Student: Two proteins come first. The target is a DUF4354 domain-containing protein from Devosia chinhatensis: MAALAAFTTLAVATPALANDDIAIIATERANGSMALGDTIAYSKSFDIALTNTVDEPVALEDLCLVAVTAEGDTFVLDTVDESLTTGMIEPGAALNGIAVFSSDSITVHTASAVRAGSDC
The binder, a 63-residue miniprotein, starts as: NRIKVRIFDENKLVSSFYVYPYNDKFLRIESEDGKYFMRKKTLGKQLEEALEEGKDVTFIIQN

Backbone model:
């Protein structure tokens, strides 16, 4: 039965489930850059799917999305669909929206996953 | 109270949206394609300052 336990562990250990109650699936959408006076801001956007994995409604206002690279660099959320941050997500329901992450480093373009964080 | 933000790529307007006050952490954004919240850091801090002054903002995409 080690194979079944390994499958369960693998599914839970993926970046899509960093918070026990909400699964996060992020699909890369676009890279961007924008002049801000004398500096350039770089951005990375994702299509986000949130799924409530428990038997009760889960509040979204405390969910903290963080973009991560394969090397472990992290980037703060800049802009997010209103629907991903307000209200509740019902048991078994899913929500979809766009999240944008920004940095003064072009390295944000290499972010490939999104997880729940603690510092928003 | 709101301001308008326009984003250009090679002299072509590619996006525009309105910015409204919301709470301590976020500004509220309304565009044709949806409603969003933007953090008051870096870009969001600049837009908050513009909002307080009632000044529309223009950005240029860098490629």
């Amino acid at each position: 039965m080690a194979a079944l336990a390994a499958f369960t562990t693998l599914a839970v250990a993926t970046p899509a489930l960093a918070n026990d109650d909400i699964a996060i699936i992020a699909t890369e959408r676009a890279n961007g850059s924008m002049a801000l006076g004398d500096t350039i801001a770089y951005s990375k956007s994702f299509d986000i799917a949130l799924t409530n994995t428990v038997d009760e409604p889960v509040a979204l206002e405390d969910l903290c999305l963080v973009a991560v690279t394969a090397e472990g660099d992290t980037f703060v959320l800049d802009t997010v669909d209103e629907s991903l941050t307000t209200g509740m997500i019902e048991p078994g329901a899913a929500l979809n929206g766009i999240a944008v992450f920004s940095s003064d480093s072009i390295t944000v373009h290499t972010a490939s996953a999104v997880r729940a964080g603690s510092d928003c | 109270n709101r301001i308008k933000v326009r984003i250009f790529d090679e002299n072509k307007l590619v996006s525009s949206f309105y910015v409204y006050p919301y709470n301590d952490k976020f500004l509220r954004i309304e565009s044709e394609d949806g409603k969003y919240f933007m953090r008051k850091k870096t870009l969001g801090k600049q837009l908050e300052e513009a909002l307080e002054e009632g000044k529309d903002v223009t950005f240029i995409i860098q490629n």
How does it sit?

Tutor: Mostly by its edge. Binder strand 4 runs beside the target's D78 to E82: K35, F37 and R39 pair backbone to backbone with E82, V80 and D78, while the Y36 side chain lies against T79, V80 and D81. On the other side, the binder's F59, L43 and Q46 cover the target's L36, F59 also reaches M34, I60 pairs with A35, and Q62 holds S33. In a loop, K25 hydrogen-bonds to the backbone of the target's C120. Everything here, structures and effects alike, is computed by a prediction model, and no experiment has confirmed it.

Student: The first mutant combines K to Y at position 25, Y to L at 36 and L to I at 43. What happens?

Tutor: It is predicted to impair binding, so the start remains the running best. Y25 loses the bond to the target's C120, L36 swaps T79, V80 and D81 for E82, and I43 leaves L36 for V76 and D78. Leucine is smaller than tyrosine and has no aromatic ring, which may matter at 36, but the three mutations can't be separated.

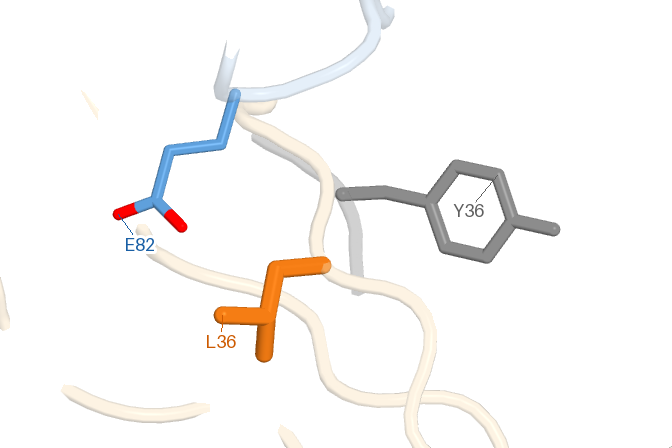
Y36L, with the old side chain in gray, the new one in orange and the target's E82 in blue. Each close-up shows one of several predicted models, with close polar atoms joined by dashes; only those that persist from model to model count as bonds in the text.

Student: Next, still on the start, Q to M at position 46 and Q to E at 62.

Tutor: Together they are predicted to be harmless, with no real change, and the running best stays put. That is surprising, because the binder shifts, E62 loses its hold on the target's S33, A35 and I40, and M46 only grazes M34. K25 now rests on C120 and R28 forms a salt bridge with E82, which may compensate.

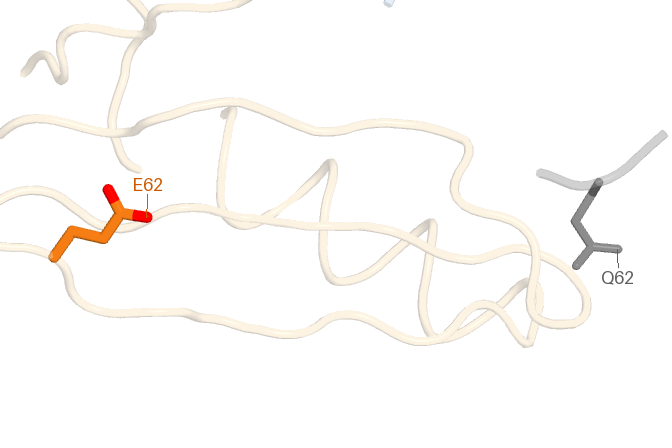
Q62E, with no target residue close enough to be drawn.

Student: What about F to T at position 59, alone?

Tutor: Predicted binding is about the same, so F59 stays. T59 gives up the target's M34 and L36 and hardly meets A35. Elsewhere, the binder's F37 gains T85 and L43 gains M34, which may offset the loss of the large ring.

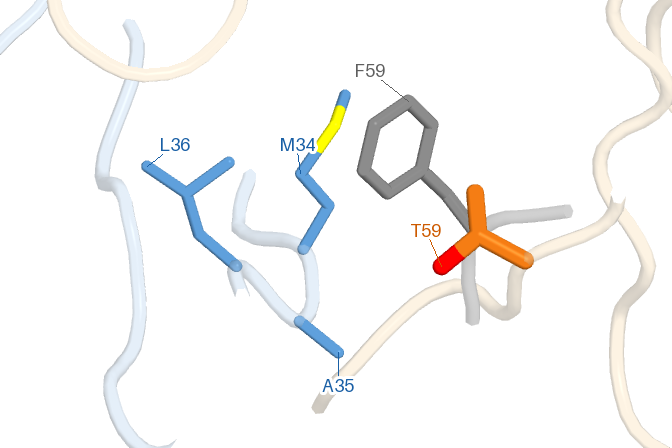
F59T beside the target's M34, A35 and L36.

Student: Then K to P at 35, R to L at 39 and I to V at 61, all in one mutant?

Tutor: This trio is predicted to weaken binding severely, and it is dropped. The model finds no arrangement it trusts, so there are no new contacts to read. In the start, K35 and R39 both pair with the target through their backbones, at E82 and D78. Proline generally fits strands poorly, so K35P is a plausible culprit, though not an isolated one.

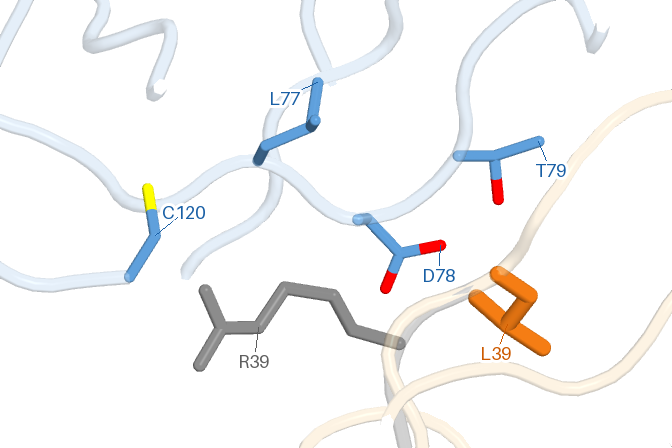
R39L laid onto the earlier pose, near the target's L77, D78, T79 and C120.

Student: M to R at position 38 is a single mutation. M38 lightly touches the target's D78 and T79. Does arginine help?

Tutor: No, it is predicted to be very harmful, and M38 stays. R38 does lie against D78, whose charge is opposite, yet the whole binder takes up a different pose. Putting a long, charged side chain where a nonpolar one sat probably disturbs more than that contact repays.

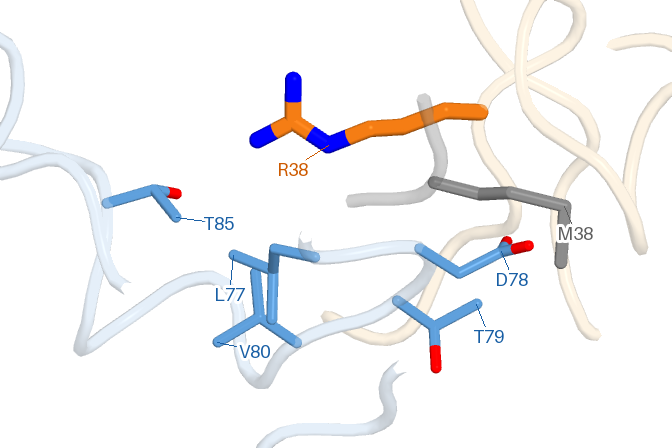
M38R with the target's L77, D78, T79, V80 and T85.

Student: Now Y to F at 36, R to Y at 39 and I to S at 60?

Tutor: The combination is predicted to impair binding, so the start is still the running best. The binder shifts: F36 moves from the target's T79, V80 and D81 to E82, Y39 loses its backbone pairing with D78, and S60 loses its own with A35. Y39 also lacks arginine's positive charge beside D78, but nothing here shows which mutation does the damage.

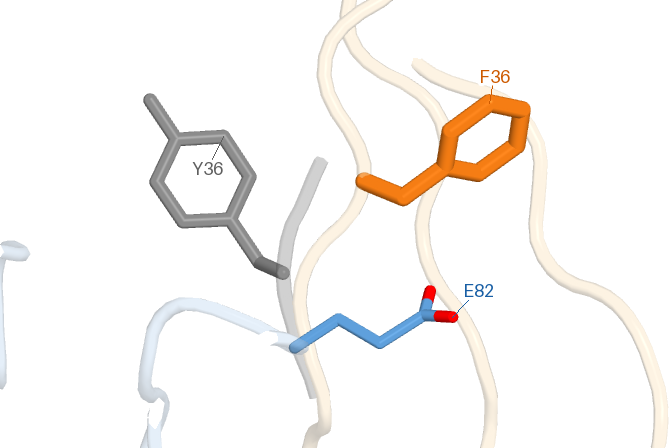
Y36F next to the target's E82.

Student: K to F at 25, F to K at 37 and M to N at 38?

Tutor: Binding is predicted to be far weaker, and none of the three is kept. No trustworthy pose emerges. Before the change, F37 lay against the target's E82 and T86, and K25 bonded to C120. F37K and M38N both put polar groups where nonpolar ones were, a likely but unproven cause.

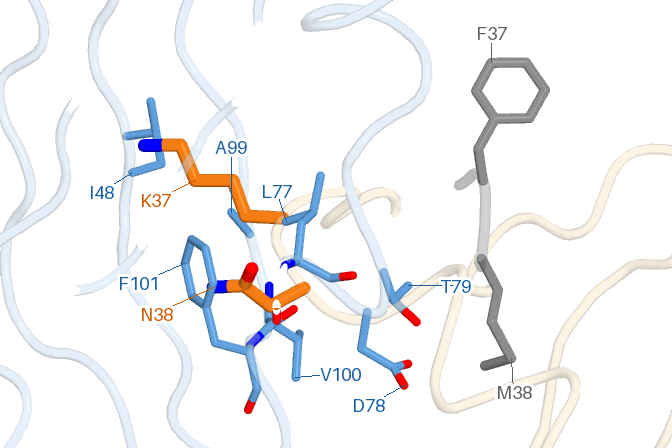
F37K and M38N laid onto the earlier pose, with the target's I48, V76, L77, D78, T79, A99, V100 and F101.

Student: Y to F at 22, in a loop away from the target, and Y to L at 36?

Tutor: The pair is predicted to be strongly harmful, so both tyrosines stay. L36 still covers the target's T79, V80 and D81, and position 22 touches nothing before or after. K25 does lose C120 and L43 loses L36, but those changes hardly seem enough to explain so large a drop.

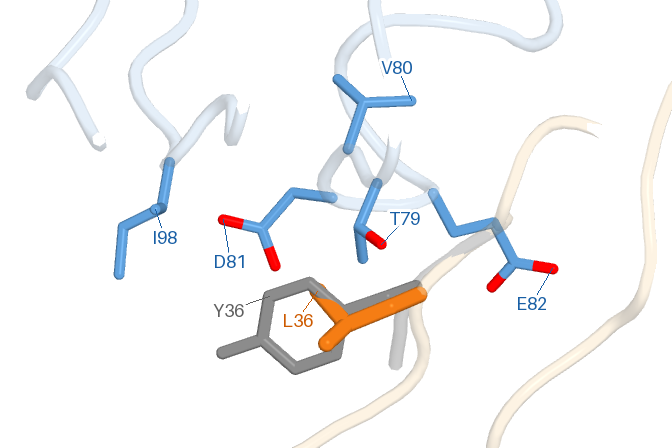
Y36L with the target's T79, V80, D81, E82 and I98.

Student: Next, R to H at position 39 with Q to S at 62.

Tutor: This mutant is predicted to weaken binding, and the start holds its place. H39 keeps the backbone pairing with the target's D78 but no longer covers L77 and C120. S62 drops its bonds to S33 and just brushes A35. Serine is much shorter than glutamine, which probably explains that lost contact.

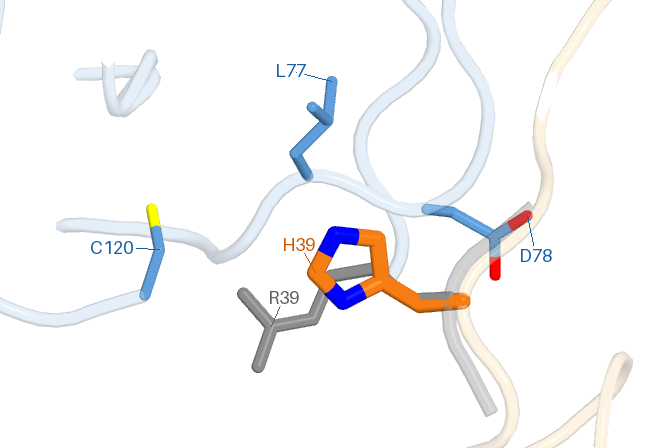
R39H near the target's L77, D78 and C120.

Student: And R to N at 28, Y to A at 36 and L to Y at 43?

Tutor: A large loss is predicted, so the start remains the running best. The model offers no reliable pose. Y36A removes nearly all of a side chain that covered the target's T79, V80 and D81, which may be a major part of it, but the other two mutations confuse the picture.

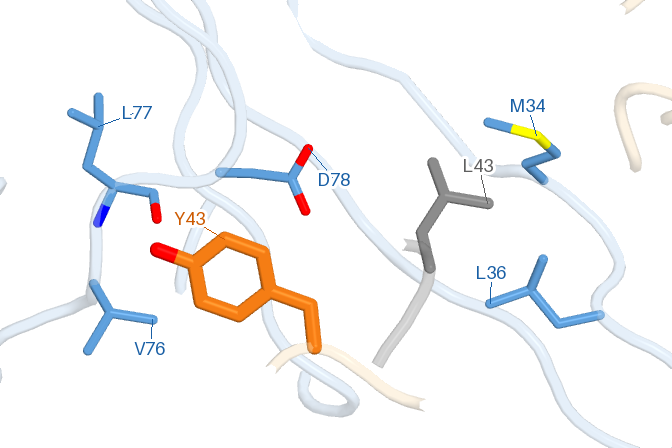
L43Y laid onto the earlier pose, near the target's M34, L36, V76, L77 and D78.

Student: Now Q to L at position 62, alone on the start.

Tutor: It is predicted to improve binding, so Q62L becomes the running best. L62 keeps the backbone pairing with the target's S33, gives up a second bond there, and covers M34 as well as S33, A35 and I40. A nonpolar side chain likely suits M34, A35 and I40 better than a polar one. Nearby, I7 reaches M34 and L43 reaches A41.

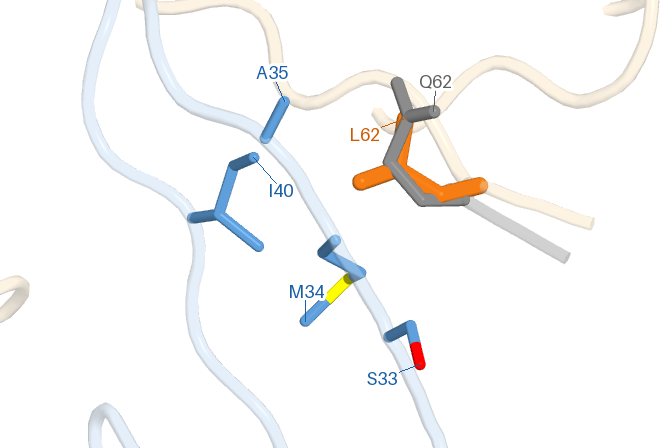
Q62L with the target's S33, M34, A35 and I40.

Student: On that new background, Y to F at 36, this time by itself?

Tutor: It is predicted to be harmless, neither better nor worse, so Y36 stays. F36 covers the same T79, V80 and D81 on the target. Since only the hydroxyl is gone, that group probably contributes little.

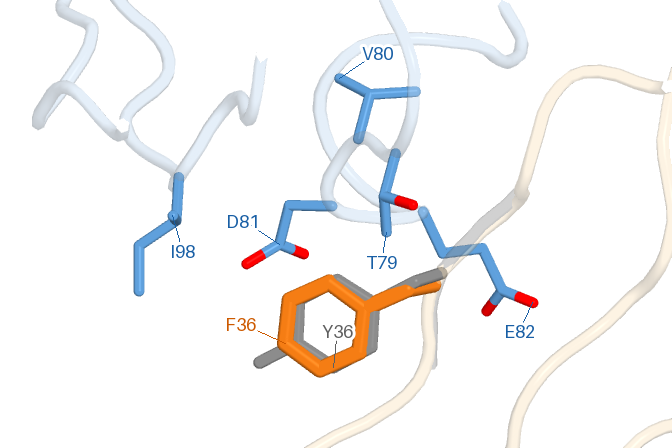
Y36F with the target's T79, V80, D81, E82 and I98.

Student: F to L at 37 and Q to E at 46?

Tutor: Another near-tie is predicted, and the Q62L design carries on unchanged. L37 keeps its pairing with the target's V80 and its contact with E82 and T85, losing only T86. E46 stays on L36 and adds a hydrogen bond to T39. Leucine is still nonpolar, which may be why position 37 tolerates it.

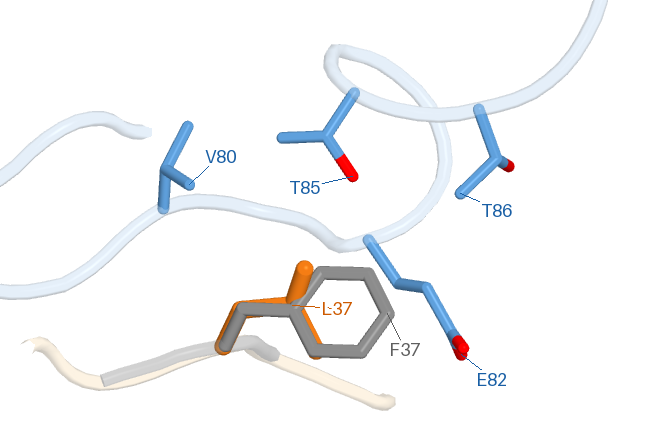
F37L with the target's V80, E82, T85 and T86.

Student: M to A at 38, plus L to K at the improved position 62?

Tutor: The double mutant is predicted to impair binding, so L62 stays. K62 still pairs with S33 and touches A35, but it loses the target's M34 and I40, as expected if a charged side chain suits that nonpolar patch poorly. A38 makes the same light contacts as M38, though its share of the loss is unknown.

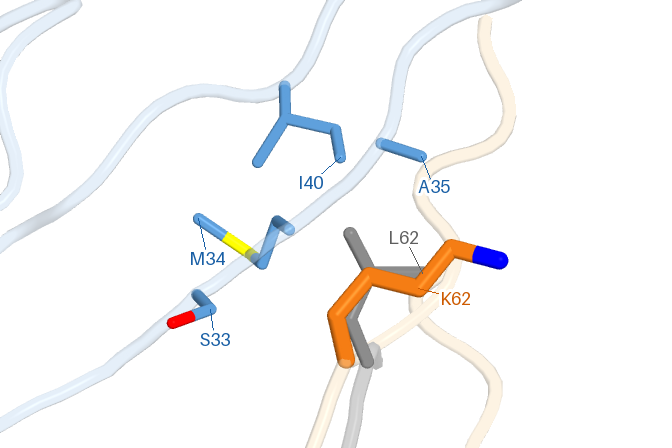
L62K with the target's S33, M34, A35 and I40.

Student: K to R at 25, I to M at 29 and L to Y at 62?

Tutor: Together they are predicted to be badly harmful, and the running best keeps all three original residues. The contacts don't say why: R25 bonds to the target's C120, M29 lies on T79, and Y62 keeps S33, M34 and I40, losing only A35.

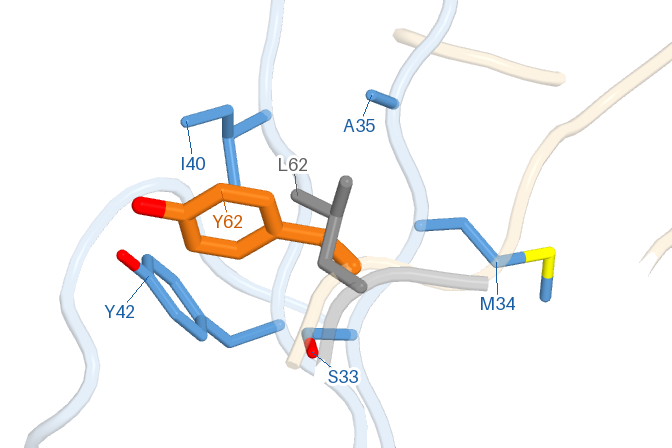
L62Y with the target's S33, M34, A35, I40 and Y42.

Student: Position 59 again, now F to I alone on the Q62L design?

Tutor: Here it is predicted to weaken binding greatly, so F59 stays. The pose shifts, I59 touches nothing on the target, and Q46 comes off L36 while L43 leaves A41. Isoleucine is smaller than phenylalanine and may anchor this pose less well.

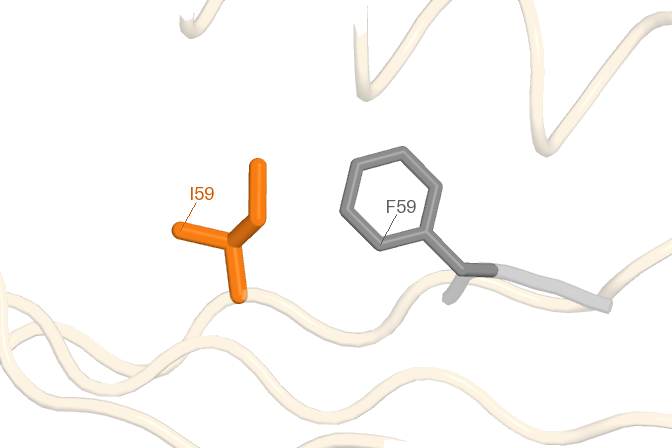
F59I, with no target residue close enough to be drawn.

Student: Three lysines next: R to K at 28, I to K at 29 and R to K at 39.

Tutor: A large drop is predicted, and none is carried forward. K28 gains a salt bridge with the target's E82, and K39 holds on to D78. K29, however, loses its slight touch on T79, and the pose shifts. Swapping nonpolar I29 for a charged residue is the most drastic change, so it is the likeliest cause, though untested alone.

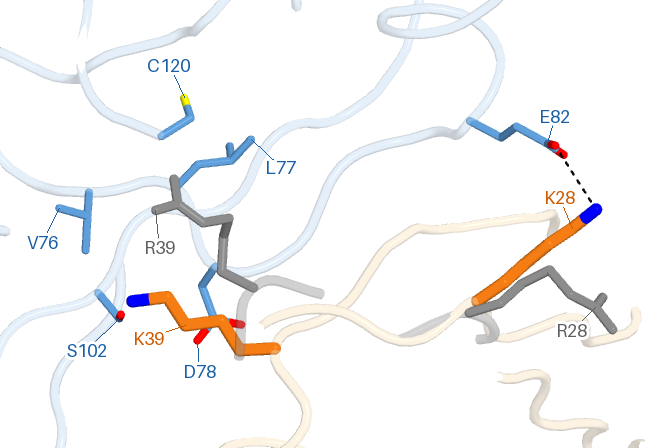
R28K and R39K with the target's V76, L77, D78, E82, S102 and C120.

Student: R to K at 39 returns, now with V to P at 57, a loop residue resting on the target's L36.

Tutor: This mutant is predicted to strengthen binding, so R39K and V57P join Q62L in the running best. K39 keeps its backbone pairing with D78, and P57 only skims L36. Contacts are lost overall, with I7 leaving M34 and K25 leaving C120, so they don't explain the gain. Proline's rigidity might steady the loop, but that is a guess.

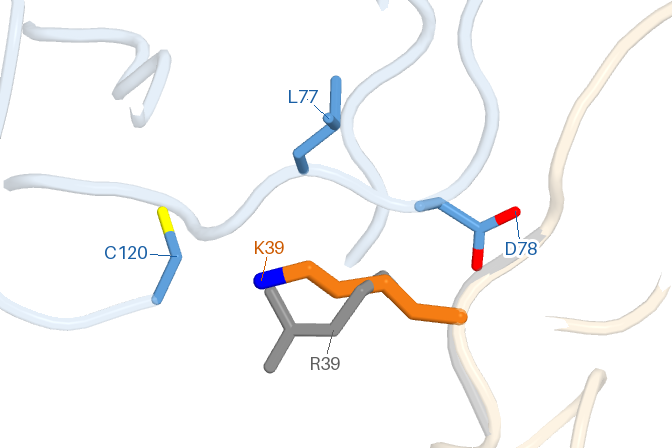
R39K with the target's L77, D78 and C120.

Student: On top of those, T to L at 42, T to E at 58 and F to I at 59?

Tutor: The trio is predicted to be helpful, and all three join the running best. L42, where threonine barely met T39, now covers the target's T39, A41, S102 and S103. I59 holds M34 and L36 just as F59 did, and E58 makes only light contact. L42's larger nonpolar side chain is the likeliest source of the gain, though it isn't isolated.

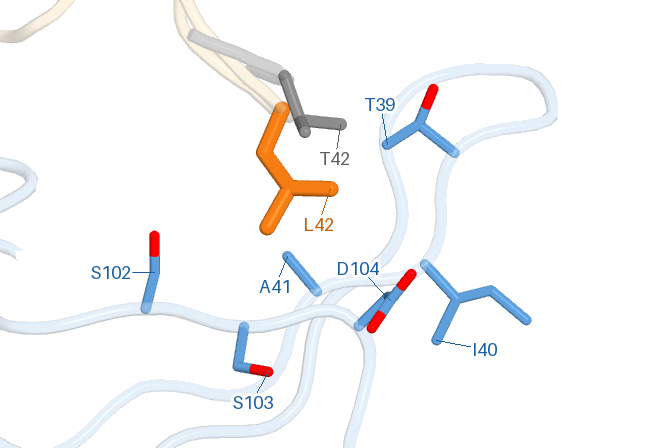
T42L with the target's T39, I40, A41, S102, S103 and D104.

Student: Where does that leave the design?

Tutor: This is the overall best, predicted to bind far more strongly than the start, with six mutations: R39K, T42L, V57P, T58E, F59I and Q62L.
Final design: NRIKVRIFDENKLVSSFYVYPYNDKFLRIESEDGKYFMKKKLLGKQLEEALEEGKDPEIIILN

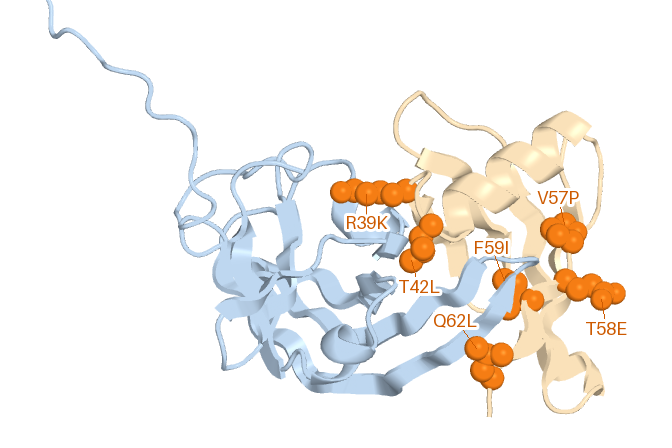
The whole final complex, with the target pale blue, the binder pale orange and the side chains that differ from the start shown as orange spheres.

Student: So what does this target want from a binder?

Tutor: The predictions favor a strand laid along the target's D78 to E82, with positions 35, 37 and 39 pairing through their backbones. Position 36 should probably stay aromatic: phenylalanine matches tyrosine, while leucine and alanine appear only in weakened mutants, always with company. Position 37 accepts phenylalanine or leucine. At 38, avoid arginine. At 39, lysine can work, while leucine, tyrosine and histidine appear only in weakened combinations.

The other side wants nonpolar side chains against the target's M34, L36 and A41. Leucine at 62 is the clearest single gain, and leucine at 42 looks promising. Keep leucine at 43, since its replacements were only in losing mixtures. Position 59 depends on its surroundings: isoleucine is harmful in one background and part of a gain in another, so retest it whenever its neighbors change.

Finally, don't count contacts alone. K25's grip on C120 disappears in the best design, and a new salt bridge to E82 doesn't rescue the lysine-rich mutant. Be wary of proline within the pairing strand, and of new charge at 29 or 62, though those warnings come from combined mutations.